Substitutions in a minibinder against an Escherichia coli type VI secretion protein

The binder covers a patch of strands and loops on a type VI secretion protein from Escherichia coli, where hydrophobic side chains lie among histidines and other polar residues. It is a helical minibinder of 77 residues that meets this surface mainly through helices 2, 3 and 4. All structures and binding effects described here are computed, and none is measured.

Target sequence: MGGVQSTFSNSSSGTGYSKEFAKITIDGSPVKGNSKEDGYTDYFEVHNPFAFHALMGTVGPVFDIITLKLKVCEGSEKLLSCFLDGGHKDITIEIVRKKKDPNNKSYPYYKTTYTGCHLYDMLLATDGNDELVMDMSFAPTDKVEIELQVPAKTGDEPKKVGPLRYSIQENKKI

Starting binder: SDEDKAIDLLKERLKENGLKASDHGTEKIFKVFLGTANKEDLHEFHLALPKFSMDEKYEVARLAMEAIEELEKMEAQ

The predicted pose of the binder on its target:
Amino acid sequence: MGGVQSTFSNSSSGTGYSKEFAKITIDGSPVKGNSKEDGYTDYFEVHNPFAFHALMGTVGPVFDIITLKLKVCEGSEKLLSCFLDGGHKDITIEIVRKKKDPNNKSYPYYKTTYTGCHLYDMLLATDGNDELVMDMSFAPTDKVEIELQVPAKTGDEPKKVGPLRYSIQENKKI
Amino acid sequence: SDEDKAIDLLKERLKENGLKASDHGTEKIFKVFLGTANKEDLHEFHLALPKFSMDEKYEVARLAMEAIEELEKMEAQ
């Protein structure tokens, strides 16, 4: 039975696996998340793999809702407050996933930045360790930026690809 | 208008395929795929599209693009 995928689960609790973080900014003010990771202090730890997904329209990609699974922390109050106010604030969400290169140095191999985001759904639940987790669903209305870093041969630094930038309002790559 | 006729076509094609959307949501889906949506249209689109499964979203997109093709034919007349 090849190719069976049941569920994605991402733990940031010190397993040494790839880690995912989200920097969330509301009306120009960064929201303080729970990360203490070097280089990502005060980001939110993301507990699900993020994915880029778009459908092709007449003039360019059509971006769908994205859901992040976040551990509840003190800063989650601002996310809840924004959602209860209708989710219409000026929101920027930067999602980054890091891993180690062959020289055991950490690098951000996926980075996607969404601007003009609106919040559309929010679910509070407990995980398998009786911890509060927030599922936050959003979509960008302004811009999407995608930056990759690809592995290099031993001894070389990872190679940056991008950023590729798309303006949703102008329906064009910028 | 020709655009209204194309939106009506999309509405009918969604119904024929068992894909449920309100008239308002269908209009916004059409405008987003056509590329003429403003921020309010995008907002309404993001309220409408997530009601579909991923496989249904591919079908919605296909039907929207077919309706847009019909609009282009109408405007070429």
């Amino acid at each position: 039975m090849g190719g069976v995928q049941s569920t994605f689960s991402n733990s940031s609790s010190g397993t040494g696996y790839s880690k995912e973080f989200a920097k969330i900014t509301i009306d120009g003010s960064p929201v303080k998340g729970n990360s203490k990771e070097d280089g990502y202090t005060d980001y939110f730890e993301v507990h699900n793999p993020f994915a880029f997904h778009a459908l092709m329209g007449t003039v360019g990609p059509v971006f769908d809702i994205i859901t992040l699974k976040l551990k509840v922390c003190e800063g989650s109050e601002k996310l809840l407050s924004c959602f209860l106010d209708g989710g219409h604030k000026d929101i920027t969400i930067e999602i980054v996933r890091k891993k180690k290169d062959p020289n055991n140095k950490s690098y951000p191999y996926y980075k996607t930045t969404y601007t003009g985001c609106h919040l559309y759904d929010m679910l509070l639940a407990t995980d398998g360790n009786d911890e509060l987790v927030m599922d936050m669903s959003f979509a960008p209305t302004d811009k999407v930026e995608i930056e990759l870093q690809v592995p290099a041969k031993t001894g070389d630094e990872p190679k940056k690809v991008g950023p590729l930038r798309y303006s949703i309002q102008e329906n064009k790559k910028i | 208008s020709d655009e209204d006729k194309a939106i009506d076509l999309l509405k009918e094609r969604l119904k024929e395929n068992g894909l449920k959307a309100s008239d308002h949501g269908t209009e916004k889906i059409f405008k987003v795929f056509l590329g003429t949506a403003n921020k309010e249209d995008l907002h309404e689109f993001h309220l409408a599209l997530p009601k579909f499964s991923m496989d249904e979203k591919y079908e919605v997109a296909r039907l929207a693009m077919e309706a847009i093709e019909e609009l282009e034919k109408m405007e070429a007349q």

Each step is compared with the baseline, the best design so far. Substituted residues always belong to the binder, and the partners they touch belong to the target.

Step 1. The substitutions are Leu42 to Phe, His46 to Asp, Leu49 to Met and Ile68 to Arg. His46, in helix 3, rests against the target's Ile65, Tyr120 and Ala139, while the other three only graze the target. When modeled, the set appears to impair binding severely. No reliable complex emerges, and the starting design stays. Burying a charged Asp among largely nonpolar partners is a plausible cost, but it is not tested alone.

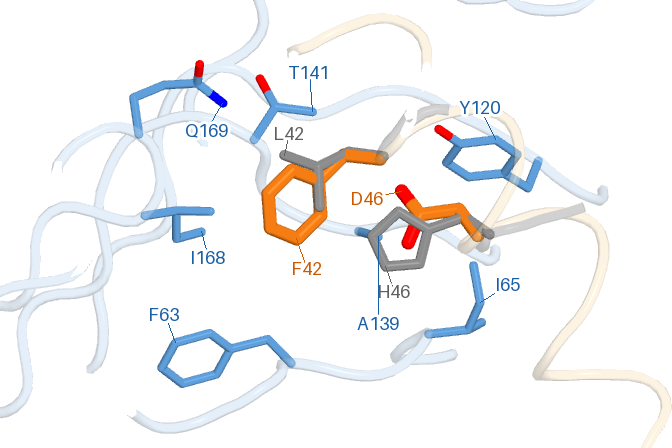
Leu42 to Phe and His46 to Asp are overlaid on the baseline pose near target Ile65, Tyr120, Ala139 and Thr141, with old side chains gray, new ones orange and target residues blue. The close-ups each come from a single predicted structure, whose polar contacts are dashed; the discussion ignores those that don't recur across predictions.

Step 2. Phe45 to Met replaces a helix 3 ring that lies against the target's Val62. Modeling suggests that the binder loses affinity, so Phe45 stays. The variant has no dependable placement on the target. Met is also hydrophobic, so the flat, rigid shape of Phe probably matters.

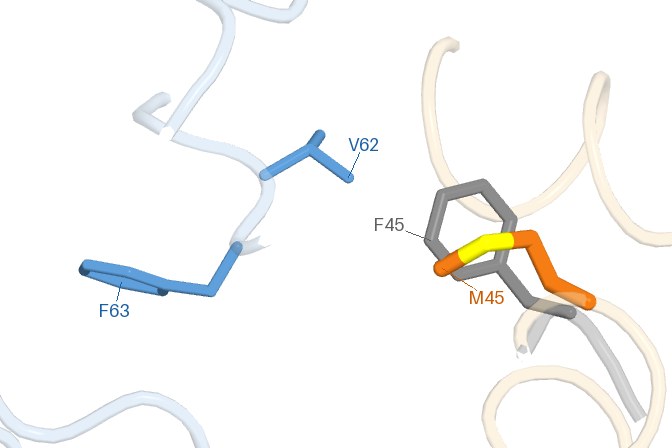
Phe45 to Met, beside target Val62 and Phe63.

Step 3. Val32 to Thr, in helix 2, comes with Pro50 to Arg, in helix 3. The old residues touch the target's Val62 and Ile65, respectively. The computed call on binding is favorable, and the pair enters the baseline. Thr32 keeps the Val62 contact, while Arg50 forms a salt bridge with Asp121 and a hydrogen bond to the Tyr120 backbone. The binder's His43 also gains hydrogen bonds to target His88 and His118. Charge pairing is an attractive explanation, though neither substitution is isolated.

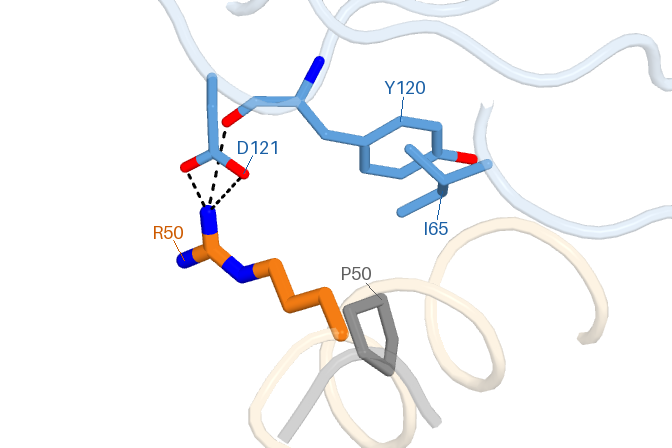
Pro50 to Arg, with target Ile65, Tyr120 and Asp121.

Step 4. Lys11 to Ala shortens a helix 1 residue with no lasting target contact. The prediction leaves the binder about as potent as the baseline, and the substitution is not kept. Ala11 makes no contact either, which likely explains the indifference.

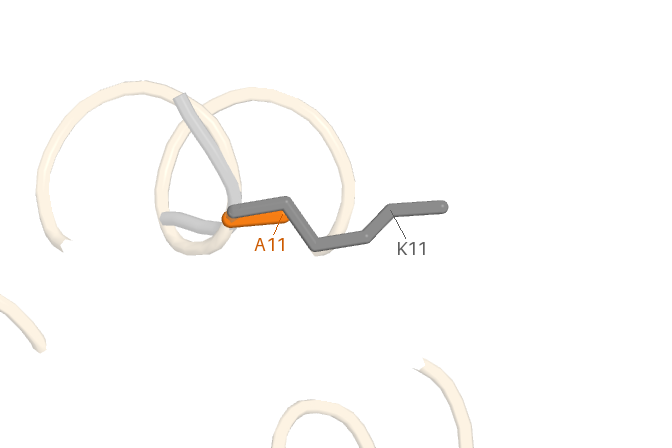
Lys11 to Ala, with no target residue near enough to draw.

Step 5. Leu42 to Ser is combined with Ala61 to Ile. Leu42 now leans on the target's Thr141, and Ala61, in helix 4, just brushes Leu55. Predicted affinity comes out far behind, and both are dropped. The complex cannot be modeled with confidence. Ser may leave a hydrophobic gap, or the branched Ile may crowd its neighbors.

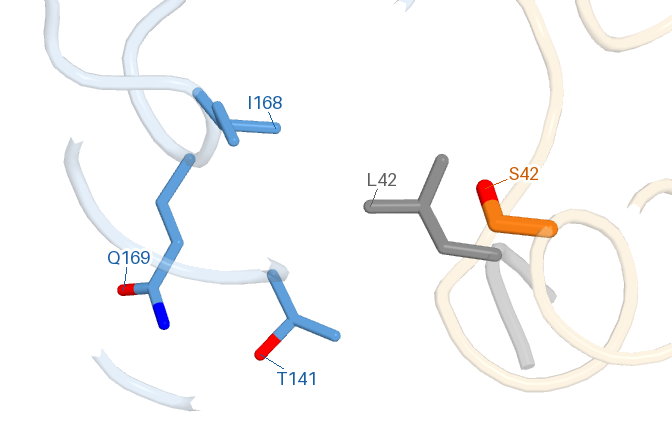
Leu42 to Ser, near target Thr141, Ile168 and Gln169.

Step 6. Met65 to Phe alters a helix 4 residue lying over the target's loop at Gly57 and Thr58. In the model it appears to impair binding, so Met65 stays. Phe keeps both partners and adds Met56, while the binder's His43 loses its hydrogen bond to His88. A flexible chain may follow this loop better than a rigid ring, even one that touches more of it.

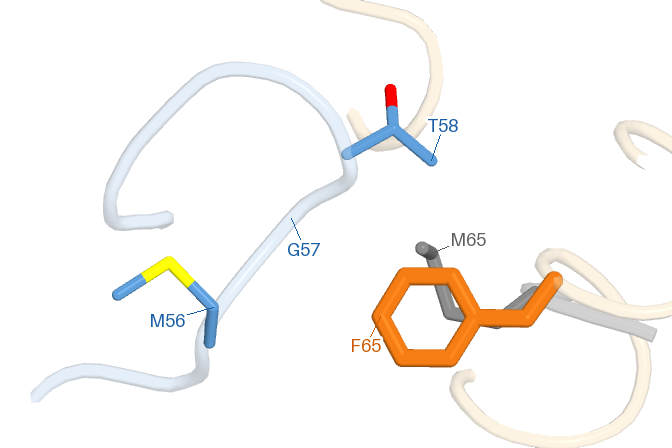
Met65 to Phe, against target Met56, Gly57 and Thr58.

Step 7. Leu49 to Phe enlarges a helix 3 residue that only skims the target's Asp64. Modeling suggests a gain in affinity, and Phe49 is carried forward. The ring settles against Leu55 and Asp64, probably filling space that Leu leaves open. The binder's His43 loses touch with His88 here, so losing that hydrogen bond is unlikely to explain step 6 by itself.

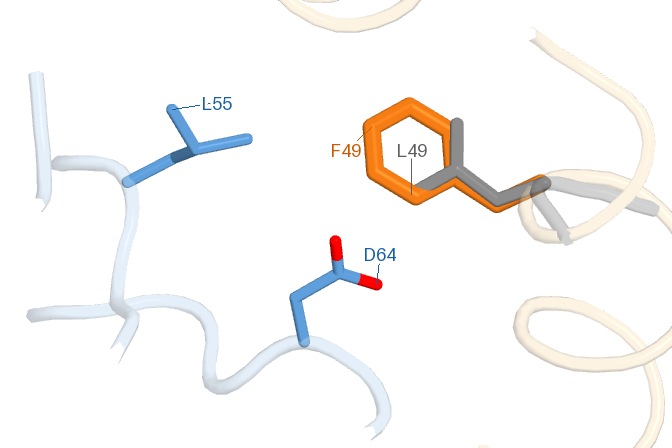
Leu49 to Phe, with target Leu55 and Asp64.

Step 8. Leu34 to Lys changes a helix 2 residue in marginal contact with the target's Thr58 and Val59. The predicted effect on binding is favorable, and Lys34 joins the baseline. A backbone hydrogen bond forms with Thr58, and the binder's Ile68 closes on the same residue, although its Phe33 leaves Leu55. No salt bridge appears, so the benefit may come from better seating against the loop or from replacing an underused hydrophobic group.

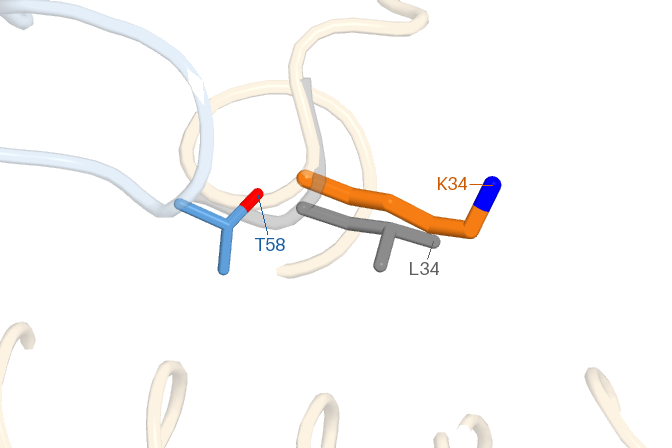
Lys34 in place of Leu, beside target Thr58.

Step 9. His43 to Tyr and His46 to Trp enlarge two helix 3 rings. His43 hydrogen-bonds to the target's His118 and lies against Tyr120, and His46 touches Asp64, Ile65, Tyr120 and Ala139. The pair is predicted to make the binder far less potent and is set aside. Tyr43 lacks the hydrogen bond, Trp46 additionally reaches Phe63, and the binder shifts, undoing the link between its Lys34 and Thr58. One or both rings are probably too large.

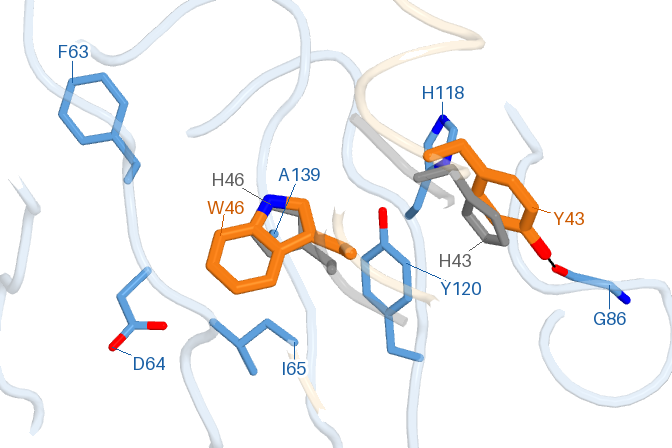
His46 to Trp and His43 to Tyr, among target Phe63, Ile65, His118, Tyr120 and Ala139.

Step 10. Lys39 to His replaces a helix 3 side chain that rests on the target's Thr141 and Gln169. Computed affinity comes out behind the baseline, and Lys39 remains. His39 hydrogen-bonds to His118 and Thr141 but gives up Gln169, and the binder's His46 loses Asp64. The new bonds may not repay the cost of shedding water, though the contacts offer no clear explanation.

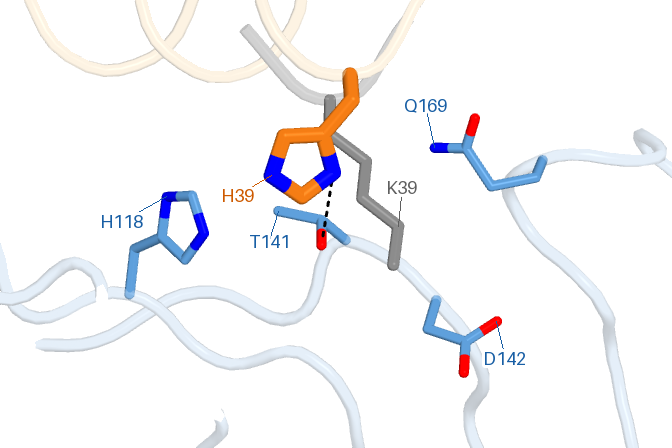
Lys39 to His, near target His118, Thr141, Asp142 and Gln169.

Step 11. Asp8 to Glu lengthens a helix 1 residue that has no steady partner on the target. As modeled, binding appears essentially unaffected, and Asp8 stays. Glu8 keeps the charge and is likewise out of contact, so little effect is expected.

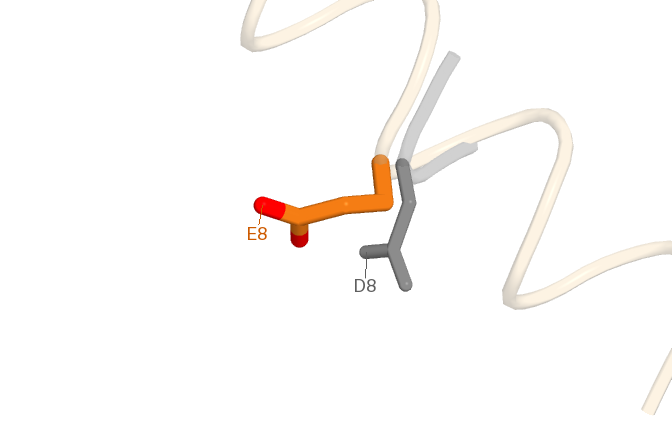
Asp8 to Glu, with no target residue within drawing range.

Step 12. The substitutions are His24 to Lys, Glu44 to Asp, Asp55 to Glu and Ile68 to His. Only Ile68, in helix 4, has a steady partner, the target's Thr58. Modeling suggests that the binder gains affinity, and all four are adopted. His68 keeps that contact and adds a hydrogen bond to Thr58, while the other three remain out of contact. The binder's Phe33 and Lys34 each lose a backbone hydrogen bond to Thr58. A polar ring may suit the threonine hydroxyl, but the credit belongs to the set.

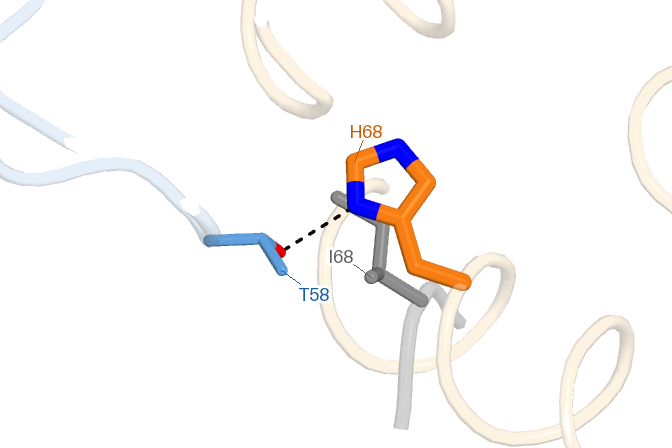
Ile68 to His, beside target Thr58.

Step 13. Arg50 to Pro accompanies Tyr58 to Arg. Arg50 engages the target's Ile65, Tyr120 and Asp121, while Tyr58, in helix 4, hydrogen-bonds to His53 and covers Leu55. The computed call is strongly unfavorable, and the baseline holds. Pro50 retains only Ile65, and Arg58 hardly reaches Leu55. Losing the salt bridge and the aromatic contact together probably accounts for the drop.

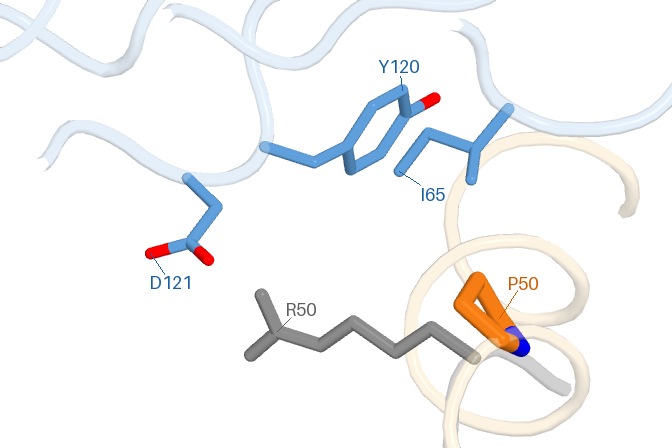
Arg50 to Pro, with target Ile65, Tyr120 and Asp121.

Step 14. This step makes Phe33 to Arg, Gly35 to Gln, Glu40 to Leu and Tyr58 to Asn. Phe33 lies against the target's Val62 and shares a backbone hydrogen bond with Thr58, and the backbone of Gly35, in a loop, bonds to Asn171. Glu40 now hydrogen-bonds to His88, and Tyr58 holds His53 and Leu55. The predicted result is a much less potent binder, which is discarded. No trustworthy complex is obtained. Removing two aromatic rings and a flexible glycine offers several possible causes that cannot be separated.

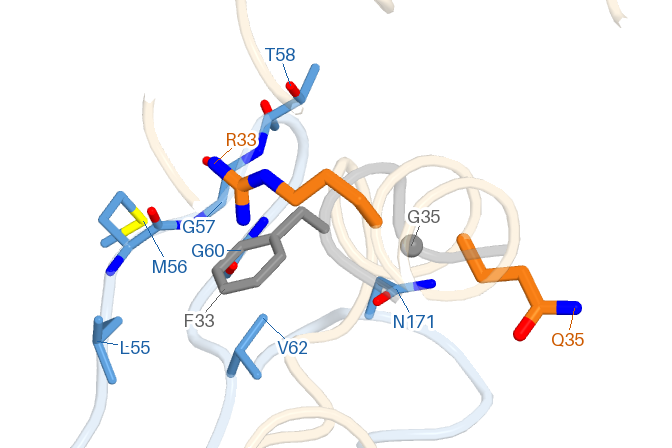
Phe33 to Arg and Gly35 to Gln are overlaid on the baseline pose near target Leu55, Thr58, Val62 and Asn171.

Step 15. The substitutions are Lys39 to Arg, Glu40 to Gln, Leu47 to Phe and Met65 to Leu. In that order, the old residues meet the target's Thr141, His88, Tyr120 and the Gly57–Thr58 loop. Modeled affinity comes out behind, and none is kept. Arg39 gains a salt bridge to Asp142 and a hydrogen bond to Thr141, and Phe47 and Leu65 keep their partners. However, Gln40 lets go of His88, and the binder's Arg50 and His68 lose their hydrogen bonds to Tyr120 and Thr58. These losses may outweigh the gains.

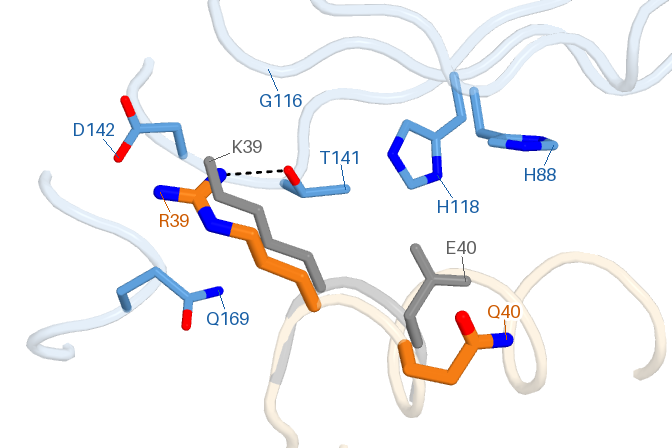
Lys39 to Arg and Glu40 to Gln, near target His88, Thr141, Asp142 and Gln169.

Step 16. Glu40 to Tyr is paired with Tyr58 to Arg, changing the residues that hydrogen-bond to the target's His88 and His53. In the model the pair appears to impair binding, and it is not adopted. Tyr40 finds no steady partner, and Arg58 only brushes Leu55, so either lost interaction could be responsible. The decline is smaller than in step 13, which also carries Arg58, hinting that Arg50 contributes in its own right.

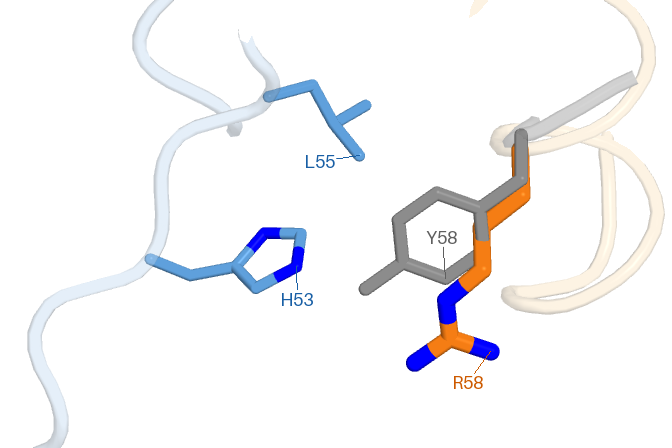
Tyr58 to Arg, beside target His53 and Leu55.

Step 17. Ala37 to Pro, Glu40 to Ala, His46 to Asn and Tyr58 to Trp are made together. Ala37, in a loop, grazes the target's Gln169, Glu40 bonds to His88, His46 nestles by Ile65 and Tyr120, and Tyr58 meets His53 and Leu55. Modeling suggests a large loss of affinity, leaving the baseline unchanged. The binder has no well-defined placement. The result fits earlier declines involving positions 40, 46 and 58 without singling one out.

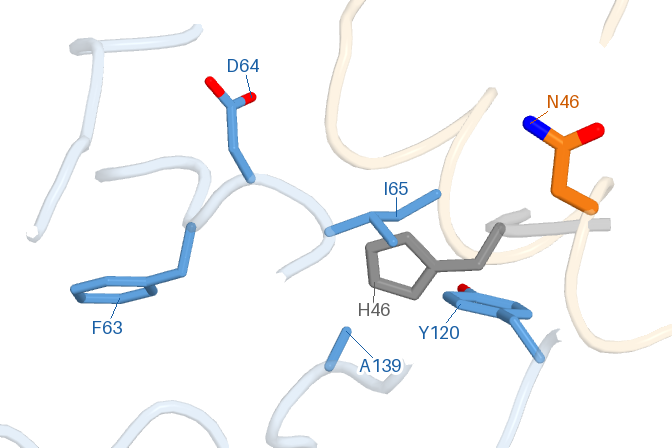
His46 to Asn, among target Asp64, Ile65, Tyr120 and Ala139.

Step 18. Leu42 to Asn puts a polar group where helix 3 leans on the target's Thr141. The predicted effect on binding is unfavorable, so Leu42 stays. Asn42 only skims Tyr120, Thr141, Ile168 and Gln169. Given that the variants carrying Ser or Phe here also fall behind, the site seems to prefer a medium-sized aliphatic side chain.

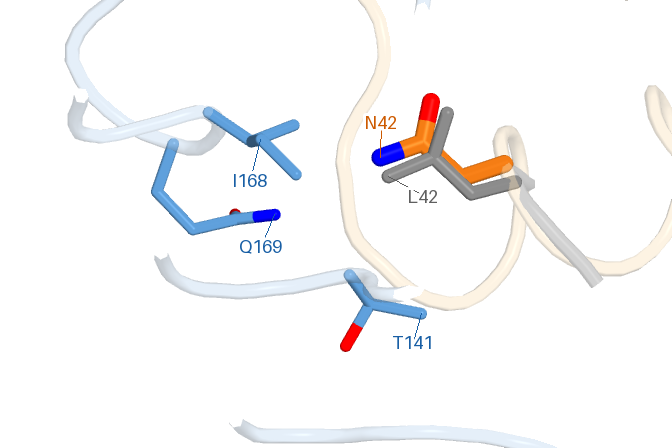
Leu42 to Asn, near target Thr141, Ile168 and Gln169.

The best design overall is the baseline from step 12. It carries His24 to Lys, Val32 to Thr, Leu34 to Lys, Glu44 to Asp, Leu49 to Phe, Pro50 to Arg, Asp55 to Glu and Ile68 to His. Its modeled interface is confident, and it is predicted to bind far better than the starting design.

Final binder: SDEDKAIDLLKERLKENGLKASDKGTEKIFKTFKGTANKEDLHDFHLAFRKFSMEEKYEVARLAMEAHEELEKMEAQ

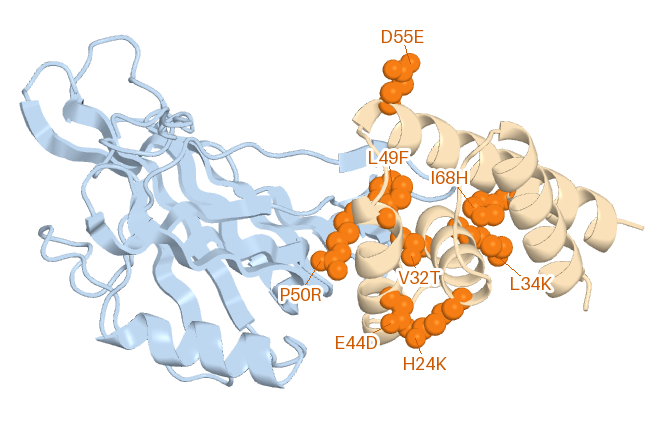
The whole final complex, with the target pale blue, the binder pale orange and side chains that differ from the start as orange spheres.

The predictions favor a binder that covers the target's Val62 and Leu55 with aromatic rings and makes polar contacts around them. Single substitutions support Phe at binder positions 45 and 49, Leu at 42 against Thr141, flexible Met at 65 over the Gly57–Thr58 loop, and Lys at 34 and 39. Combined substitutions give less direct support to Arg50 opposite Asp121, His68 beside Thr58, Tyr58 against His53 and Leu55, and the compact rings of His43 and His46 around Tyr120. Phe33, Gly35 and Glu40 also seem worth keeping, although none is tested alone.

The models argue against polar residues at binder position 42, a ring at 65, larger rings at 43 and 46 together, and replacing Phe45 or Tyr58 with flexible chains. The helix 1 positions tried make little predicted difference. An added hydrogen bond or salt bridge does not guarantee a predicted gain, so each is best judged together with what the rest of the interface gives up.